Mutations in a minibinder against a DUF4248 protein

The starting design is a helical minibinder of 94 residues, which lays its first and third helices against the target, a DUF4248 domain-containing protein from Bacteroidota.

Target: MQQTIPNRIVIYAKDIMNITGRKERAARKLLARIKKKYKKRKGSFITIKEFCEFTEISEDLVNSFLI

Starting design: MRRVLRRAQRLYRRVARFFDGLLDIIDGDGSASPAVERRAKRRSRRFMREVAGDVRELRRLVRREPNPSRALITTYLRIVIIMPILRALDNANQ

This is the structural model for those sequences.
């Protein structure tokens, strides 16, 4: 596979684990909190934009940890 | 450089431990009582004040490091990222 910049829209628990160095439980709790803030239904996803809006972390910094 | 990395790792462990504990307290939809949530917010604000100087000093040390290791950079960035998440969680509990 060629090295390309991923076109990521969704942020998963695994990504939060990588970004923070925390384990799955903490990452899932953070995601659940963000879903509540944005009134997302169960099973829905959180976008990178929503994560960055909630945390006020720049998308550039977040993207540096993805992949 | 080992001294700076050790300092970064110690600070990260403090920050990470607090982060995990806070999420344990506030993870449910109103599962914690209002008194518990108020105490958690006060502890979070105090914690952020307590580590602010350590975070500033670590930033200074990392910036002075001529060849920072990947471990040092990763550890420092994780601290820098966790701090705004803590602030956001504190605000979201209103």
């Amino acid at each position: 596979m060629q090295q390309t910049i991923p076109n990521r829209i969704v942020i998963y628990a695994k990504d939060i684990m990588n970004i923070t160095g925390r384990k799955e439980r903490a990452a899932r709790k953070l995601l659940a909190r963000i879903k509540k803030k944005y009134k997302k239904r169960k099973g829905s996803f959180i976008t990178i934009k929503e994560f960055c809006e909630f945390t006020e972390i720049s998308e550039d910094l977040v993207n540096s940890f993805l992949i | 450089m080992r001294r700076v990395l050790r300092r970064a790792q110690r600070l990260y462990r403090r920050v990470a431990r607090f982060f995990d504990g806070l999420l344990d307290i506030i993870d449910g939809d109103g599962s914690a009582s209002p008194a518990v949530e108020r105490r958690a917010k006060r502890r979070s604000r105090r914690f952020m004040r307590e580590v602010a100087g350590d975070v500033r000093e670590l930033r200074r040390l990392v910036r002075r490091e001529p060849n920072p290791s990947r471990a040092l950079i990763t550890t420092y960035l994780r601290i820098v990222i966790i701090m705004p998440i803590l602030r956001a969680l504190d605000n979201a509990n209103q």

Binder helix 1 runs along a positively charged stretch that includes target Arg22, Arg25 and Lys29. Helix 3 covers a largely hydrophobic surface that includes target Leu30, Phe54, Ile57 and Phe65. All structures and binding effects here are computed, and none is measured. Each mutant is built on and compared with the current lead, initially the starting design. Residues belong to the binder unless marked as the target's.

1. Problem: Leu23 in helix 1 rests against target Ala26 and Lys29, and Leu77 in helix 3 against target Phe65. What is the predicted effect of Leu23Glu with Leu77Ala on binding? Solution: Strongly negative. No reliable bound structure emerges. Both mutations remove hydrophobic surface, a plausible cause, but this mutant cannot apportion the blame.

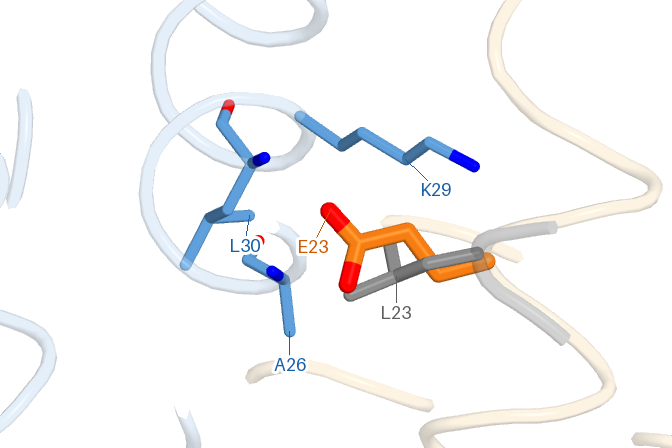
Leu23Glu beside target Ala26, Lys29 and Leu30, with the old side chain gray, the new one orange and target residues blue. These views use one predicted model apiece and draw its polar contacts as dashes; the text goes by what most predictions agree on, which may be fewer bonds.

2. Problem: Ile85 in helix 3 sits against target Leu30, Thr55 and Ile57. Does the Ile85Trp mutant gain or lose affinity? Solution: It loses predicted affinity heavily, and the binder cannot be placed with confidence. Tryptophan is hydrophobic too, but its double ring is probably too large for this spot.

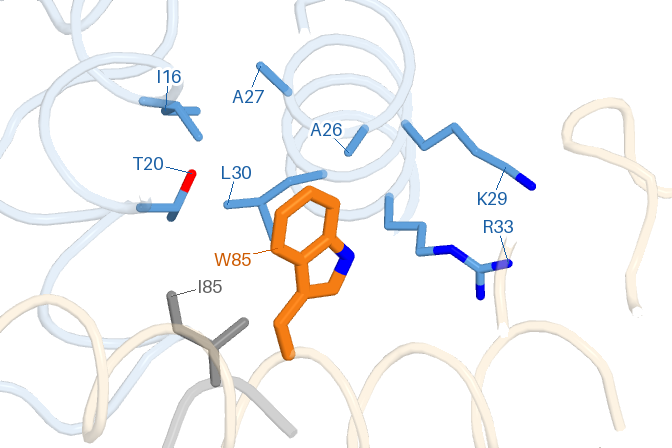
Ile85Trp among target residues including Thr20, Ala26, Leu30 and Arg33.

3. Problem: Return to Leu23 and its contacts with target Ala26 and Lys29. Does Leu23Glu alone improve complementarity? Solution: No, predicted binding worsens sharply, again without a dependable complex. This mutation does its harm without help from Leu77Ala. Although target Lys29 is positive, leucine probably uses the hydrocarbon part of that side chain, where a carboxylate would be costly to bury.

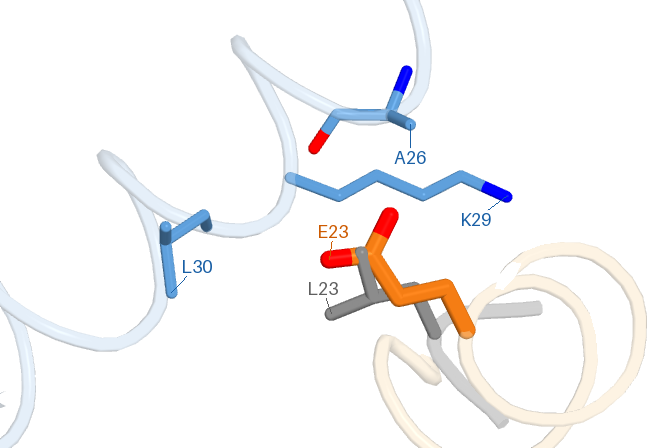
Leu23Glu with target Ala26, Lys29 and Leu30.

4. Problem: Asn91, near the end of helix 3, has no lasting contact with the target. Gain, loss or no change from Asn91Arg? Solution: A predicted gain, and this mutant becomes the current lead. Arg91 hydrogen-bonds to the backbone of target Phe54 and lies against target Glu56, forming a salt bridge. Its length and charge apparently recruit partners that asparagine cannot reach.

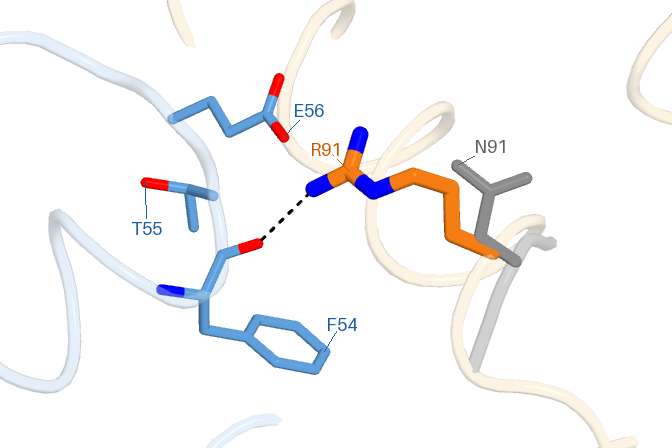
Asn91Arg with target Phe54, Thr55 and Glu56.

5. Problem: Leu23 still meets target Ala26 and Lys29. How is Leu23Pro expected to affect binding? Solution: Very negatively. Pro23 touches target Lys29 but not target Ala26, and binder Asp27 loses its contact with that lysine. Like glutamate, proline seems unable to replace leucine's hydrophobic fit, and it may also distort the helix.

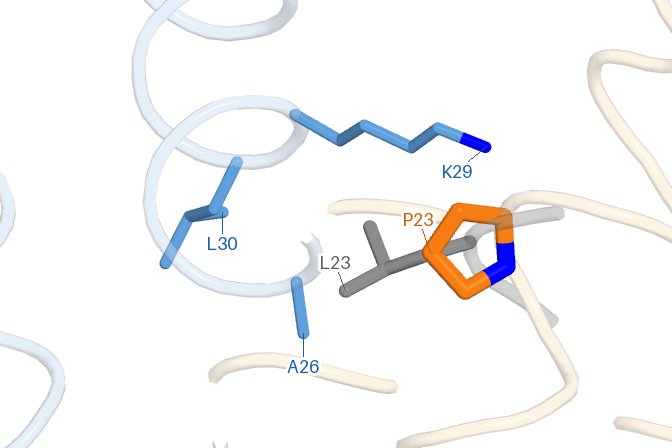
Leu23Pro with target Ala26, Lys29 and Leu30.

6. Problem: Ala16 in helix 1 lies against target Arg22. Does affinity rise or fall with Ala16Tyr? Solution: Predicted affinity falls steeply. Tyr16 still contacts target Arg22, and Asp20 now presses against it too, while Asp27 parts from target Lys29. The ring probably needs more room than is available and shifts helix 1.

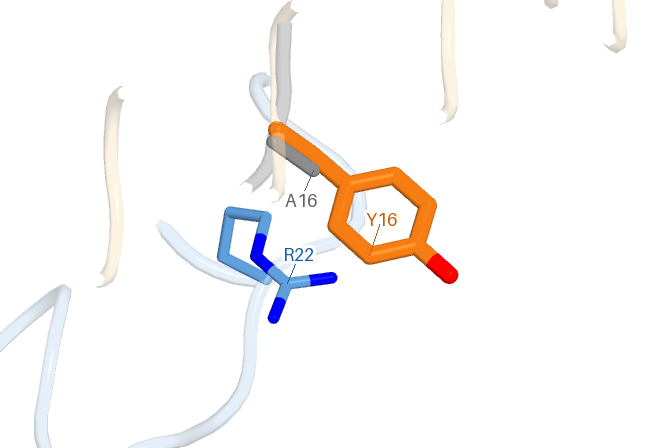
Ala16Tyr beside target Arg22.

7. Problem: Arg78 in helix 3 hydrogen-bonds to the backbone of target Asn18 and touches target Thr20 and Gly21, while Arg91 engages target Phe54 and Glu56. Do Arg78Ser and Arg91Glu together improve the fit? Solution: No, modelled binding is far worse, with no trustworthy bound arrangement. Serine is probably too short, and glutamate may repel target Glu56, but their effects are not separated here.

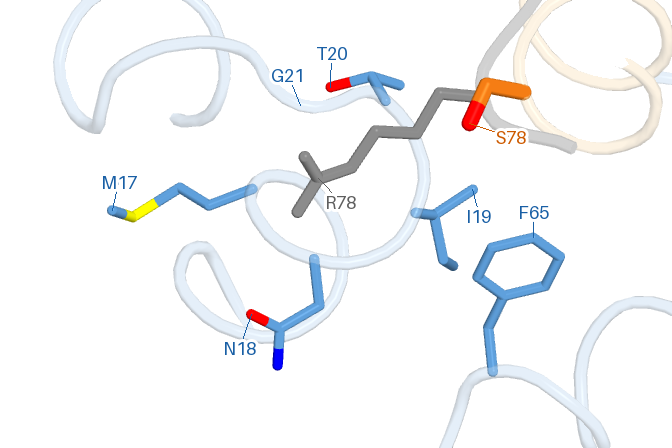
Arg78Ser with target residues including Asn18, Thr20, Gly21 and Phe65.

8. Problem: Arg91 bonds to the backbone of target Phe54 and pairs with target Glu56. Gain, loss or no change from Arg91Val? Solution: A large predicted loss. Val91 makes no persistent contact, which supports the idea that reach and positive charge matter here. Valine's low preference for helices may add to the cost.

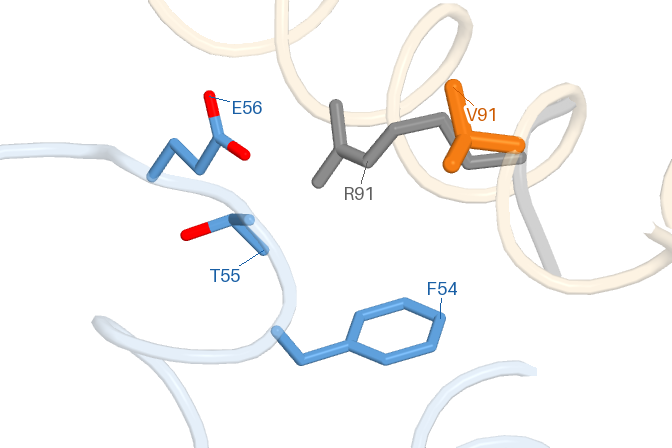
Arg91Val with target Phe54, Thr55 and Glu56.

9. Problem: In helix 1, Phe19 leans on target Arg22 and Asp27 on target Lys29. What is the predicted effect of Phe19Tyr with Asp27Gln on binding? Solution: Positive. Both enter the current lead. Tyr19 keeps its contact with target Arg22, while Gln27 only grazes target Lys29. Gly28 gains a backbone-to-backbone hydrogen bond with target Arg33, and Leu89 leaves target Leu30. The binder may settle a little differently, but neither mutation can take the credit alone.

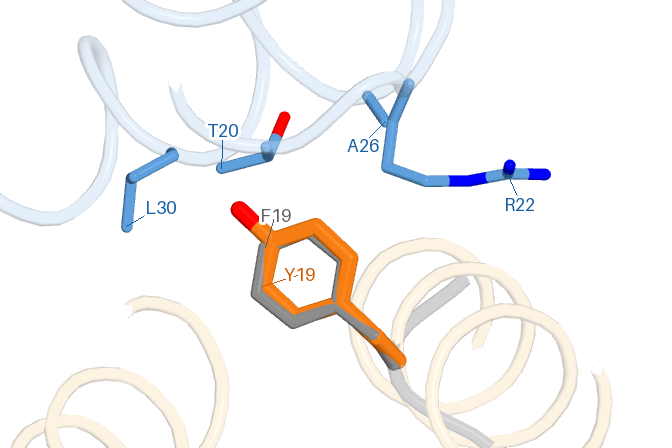
Phe19Tyr with target Thr20, Arg22, Ala26 and Leu30.

10. Problem: Asp24 in helix 1 forms salt bridges with target Arg25 and Lys29. Does the Asp24Pro mutant gain or lose affinity? Solution: It loses predicted affinity. Pro24 touches target Lys29, but both salt bridges vanish. Leu23 reaches target Leu30, Gln27 meets target Lys29, and the Gly28 hydrogen bond moves from target Arg33 to target Lys36. These changes apparently cannot offset the missing charge and possible helix strain.

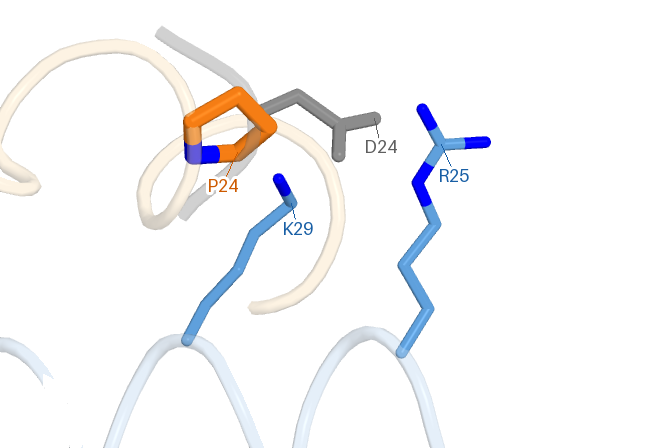
Asp24Pro with target Arg25 and Lys29.

11. Problem: Lys41 in helix 2 makes no sustained contact with the target. Does Lys41Phe improve complementarity? Solution: Yes, predicted binding improves, and the mutation joins the current lead. Phe41 only brushes target Arg33. However, Ile26 now contacts that arginine, Leu23 meets target Leu30 and Gln27 meets target Lys29, while Gly28 loses its bond to target Arg33. The benefit may be indirect, with the ring helping to position helix 1.

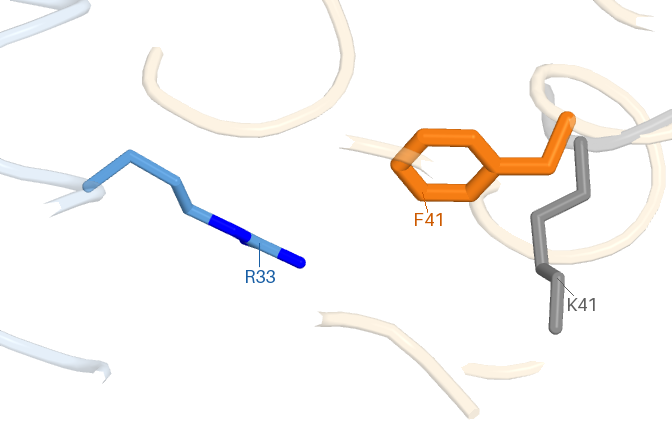
Lys41Phe with target Arg33.

12. Problem: In helix 3, Leu77 touches target Phe65, and Leu89 lies against target Leu30, Arg33 and Phe54. Gain, loss or no change from Leu77Phe with Leu89His? Solution: A large computed loss. Phe77 contacts target Leu61 and Phe65. His89 keeps target Leu30 and adds hydrogen bonds to target Arg33, but gives up target Phe54. Leu23, Gln27 and Asn93 lose contacts with target Leu30, Ala32 and Arg33, respectively. A rigid, polar ring may suit position 89 poorly, though Phe77 could share the blame.

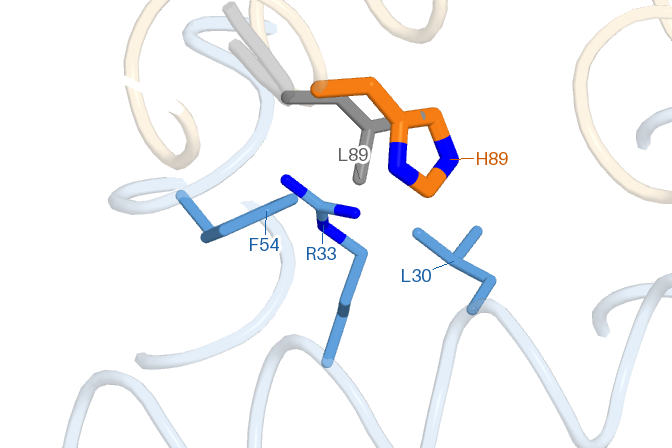
Leu89His with target Leu30, Arg33 and Phe54.

13. Problem: Stay with Leu89, against target Leu30, Arg33 and Phe54. What is the expected effect of Leu89Trp on binding? Solution: Strongly negative. Trp89 keeps those partners and Arg78 reaches target Phe65, but Leu23 loses target Leu30, and Gln27 loses target Ala32 and Arg33. As with histidine, a ring here accompanies lost helix 1 contacts, which suggests crowding.

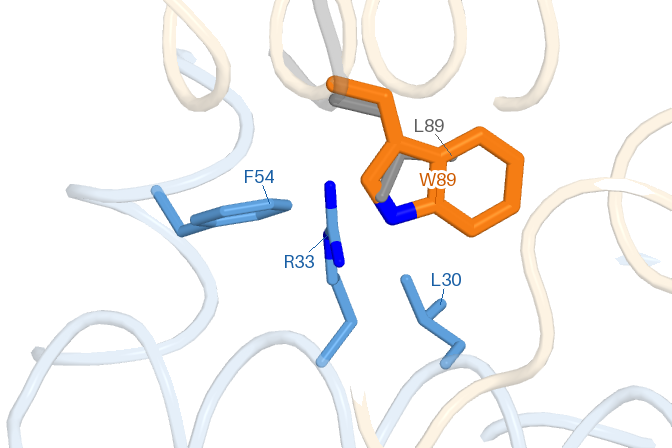
Leu89Trp with target Leu30, Arg33 and Phe54.

14. Problem: Glu37 in helix 2 forms a salt bridge with target Arg33, and Pro84 in helix 3 touches target Ile57. Does combining Glu37Tyr and Pro84Lys raise or lower affinity? Solution: It raises predicted affinity, and both pass into the current lead. Tyr37 has no stable target contact, while Lys84 stays on target Ile57. Arg78 gains target Phe65, and the Ala92 backbone replaces Asn93 in hydrogen-bonding to target Arg33. Gln27 and Leu89 part from target Ala32 and Leu30, respectively. Removing proline may steady helix 3, but neither mutation is tested alone.

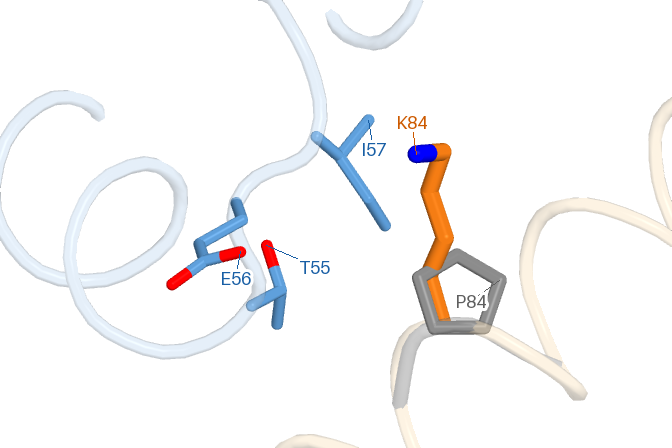
Pro84Lys with target Thr55, Glu56 and Ile57.

15. Problem: Tyr12 in helix 1 hydrogen-bonds to target Arg22 and the backbone of target Thr20 and Gly21. Does Tyr12Phe improve the fit? Solution: No, predicted binding is about the same, and the current lead keeps tyrosine. Phe12 rests on target Gly21 without those bonds. Arg78 gains a hydrogen bond to target Asn18, and Ile82 leaves target Thr20. The hydroxyl's bonds may be worth little more than bonds to water.

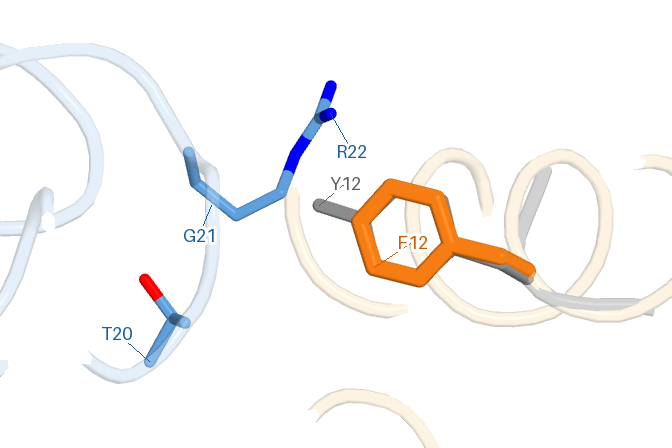
Tyr12Phe with target Thr20, Gly21 and Arg22.

16. Problem: Ala16 remains against target Arg22. Gain, loss or no change from Ala16Arg? Solution: A large predicted loss. Arg16 touches target Arg22, bringing like charges together, and Tyr12 loses its hydrogen bond to that target residue. Since uncharged tyrosine also fares badly at position 16, bulk is the likely common problem, with repulsion perhaps adding to it.

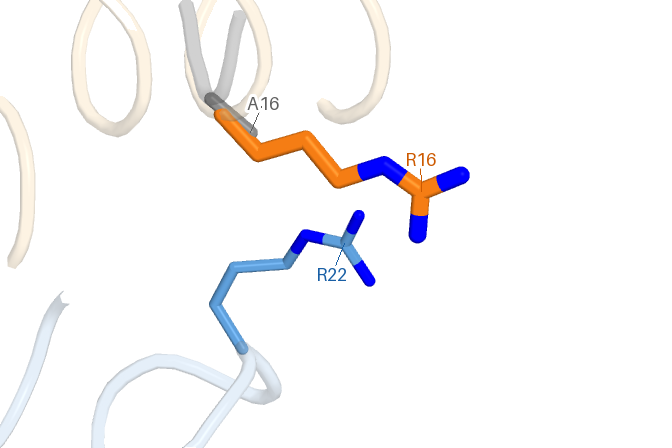
Ala16Arg beside target Arg22.

The best design of the series carries Phe19Tyr, Asp27Gln, Glu37Tyr, Lys41Phe, Pro84Lys and Asn91Arg. It is predicted to bind far better than the starting design, and its interface is modelled with confidence.

Final design: MRRVLRRAQRLYRRVARFYDGLLDIIQGDGSASPAVYRRAFRRSRRFMREVAGDVRELRRLVRREPNPSRALITTYLRIVIIMKILRALDRANQ

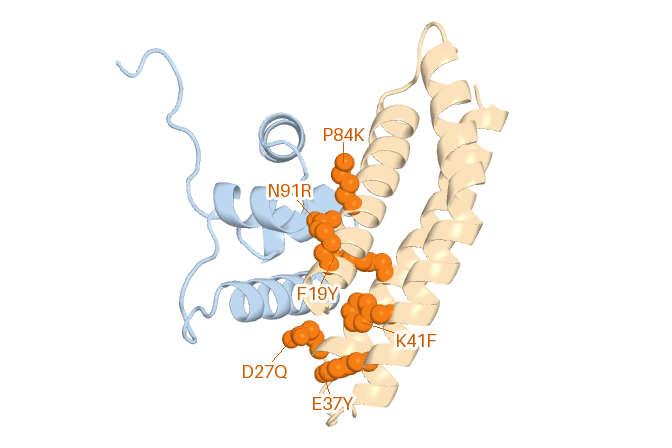
The final complex, with the target pale blue, the binder pale orange and side chains that differ from the start as orange spheres.

What, then, does this target want? The predictions favor a hydrophobic face on helix 3, where Leu77, Ile81, Ile82, Ile85, Ala88, Leu89 and Ala92 cover the surface around target Leu30, Phe54, Ile57 and Phe65. Positions 85 and 89 appear to need medium-sized aliphatic side chains. Arginines flank this face: Arg78 bonds to the target backbone, though its contribution is not isolated, and Arg91 supplies the reach and charge to pair with target Glu56.

On helix 1, the predictions favor a small residue at 16, leucine at 23 and an acid at 24 facing target Arg25 and Lys29. Tyr19 and Asp20 meet target Arg22, and either tyrosine or phenylalanine serves at 12. They also favor Phe41 on helix 2 and, as pairs, Tyr19 with Gln27 and Tyr37 with Lys84. They argue against bulk at 16, tryptophan at 85 or 89, glutamate at 23, proline at 23 or 24, and giving up the arginine at 91.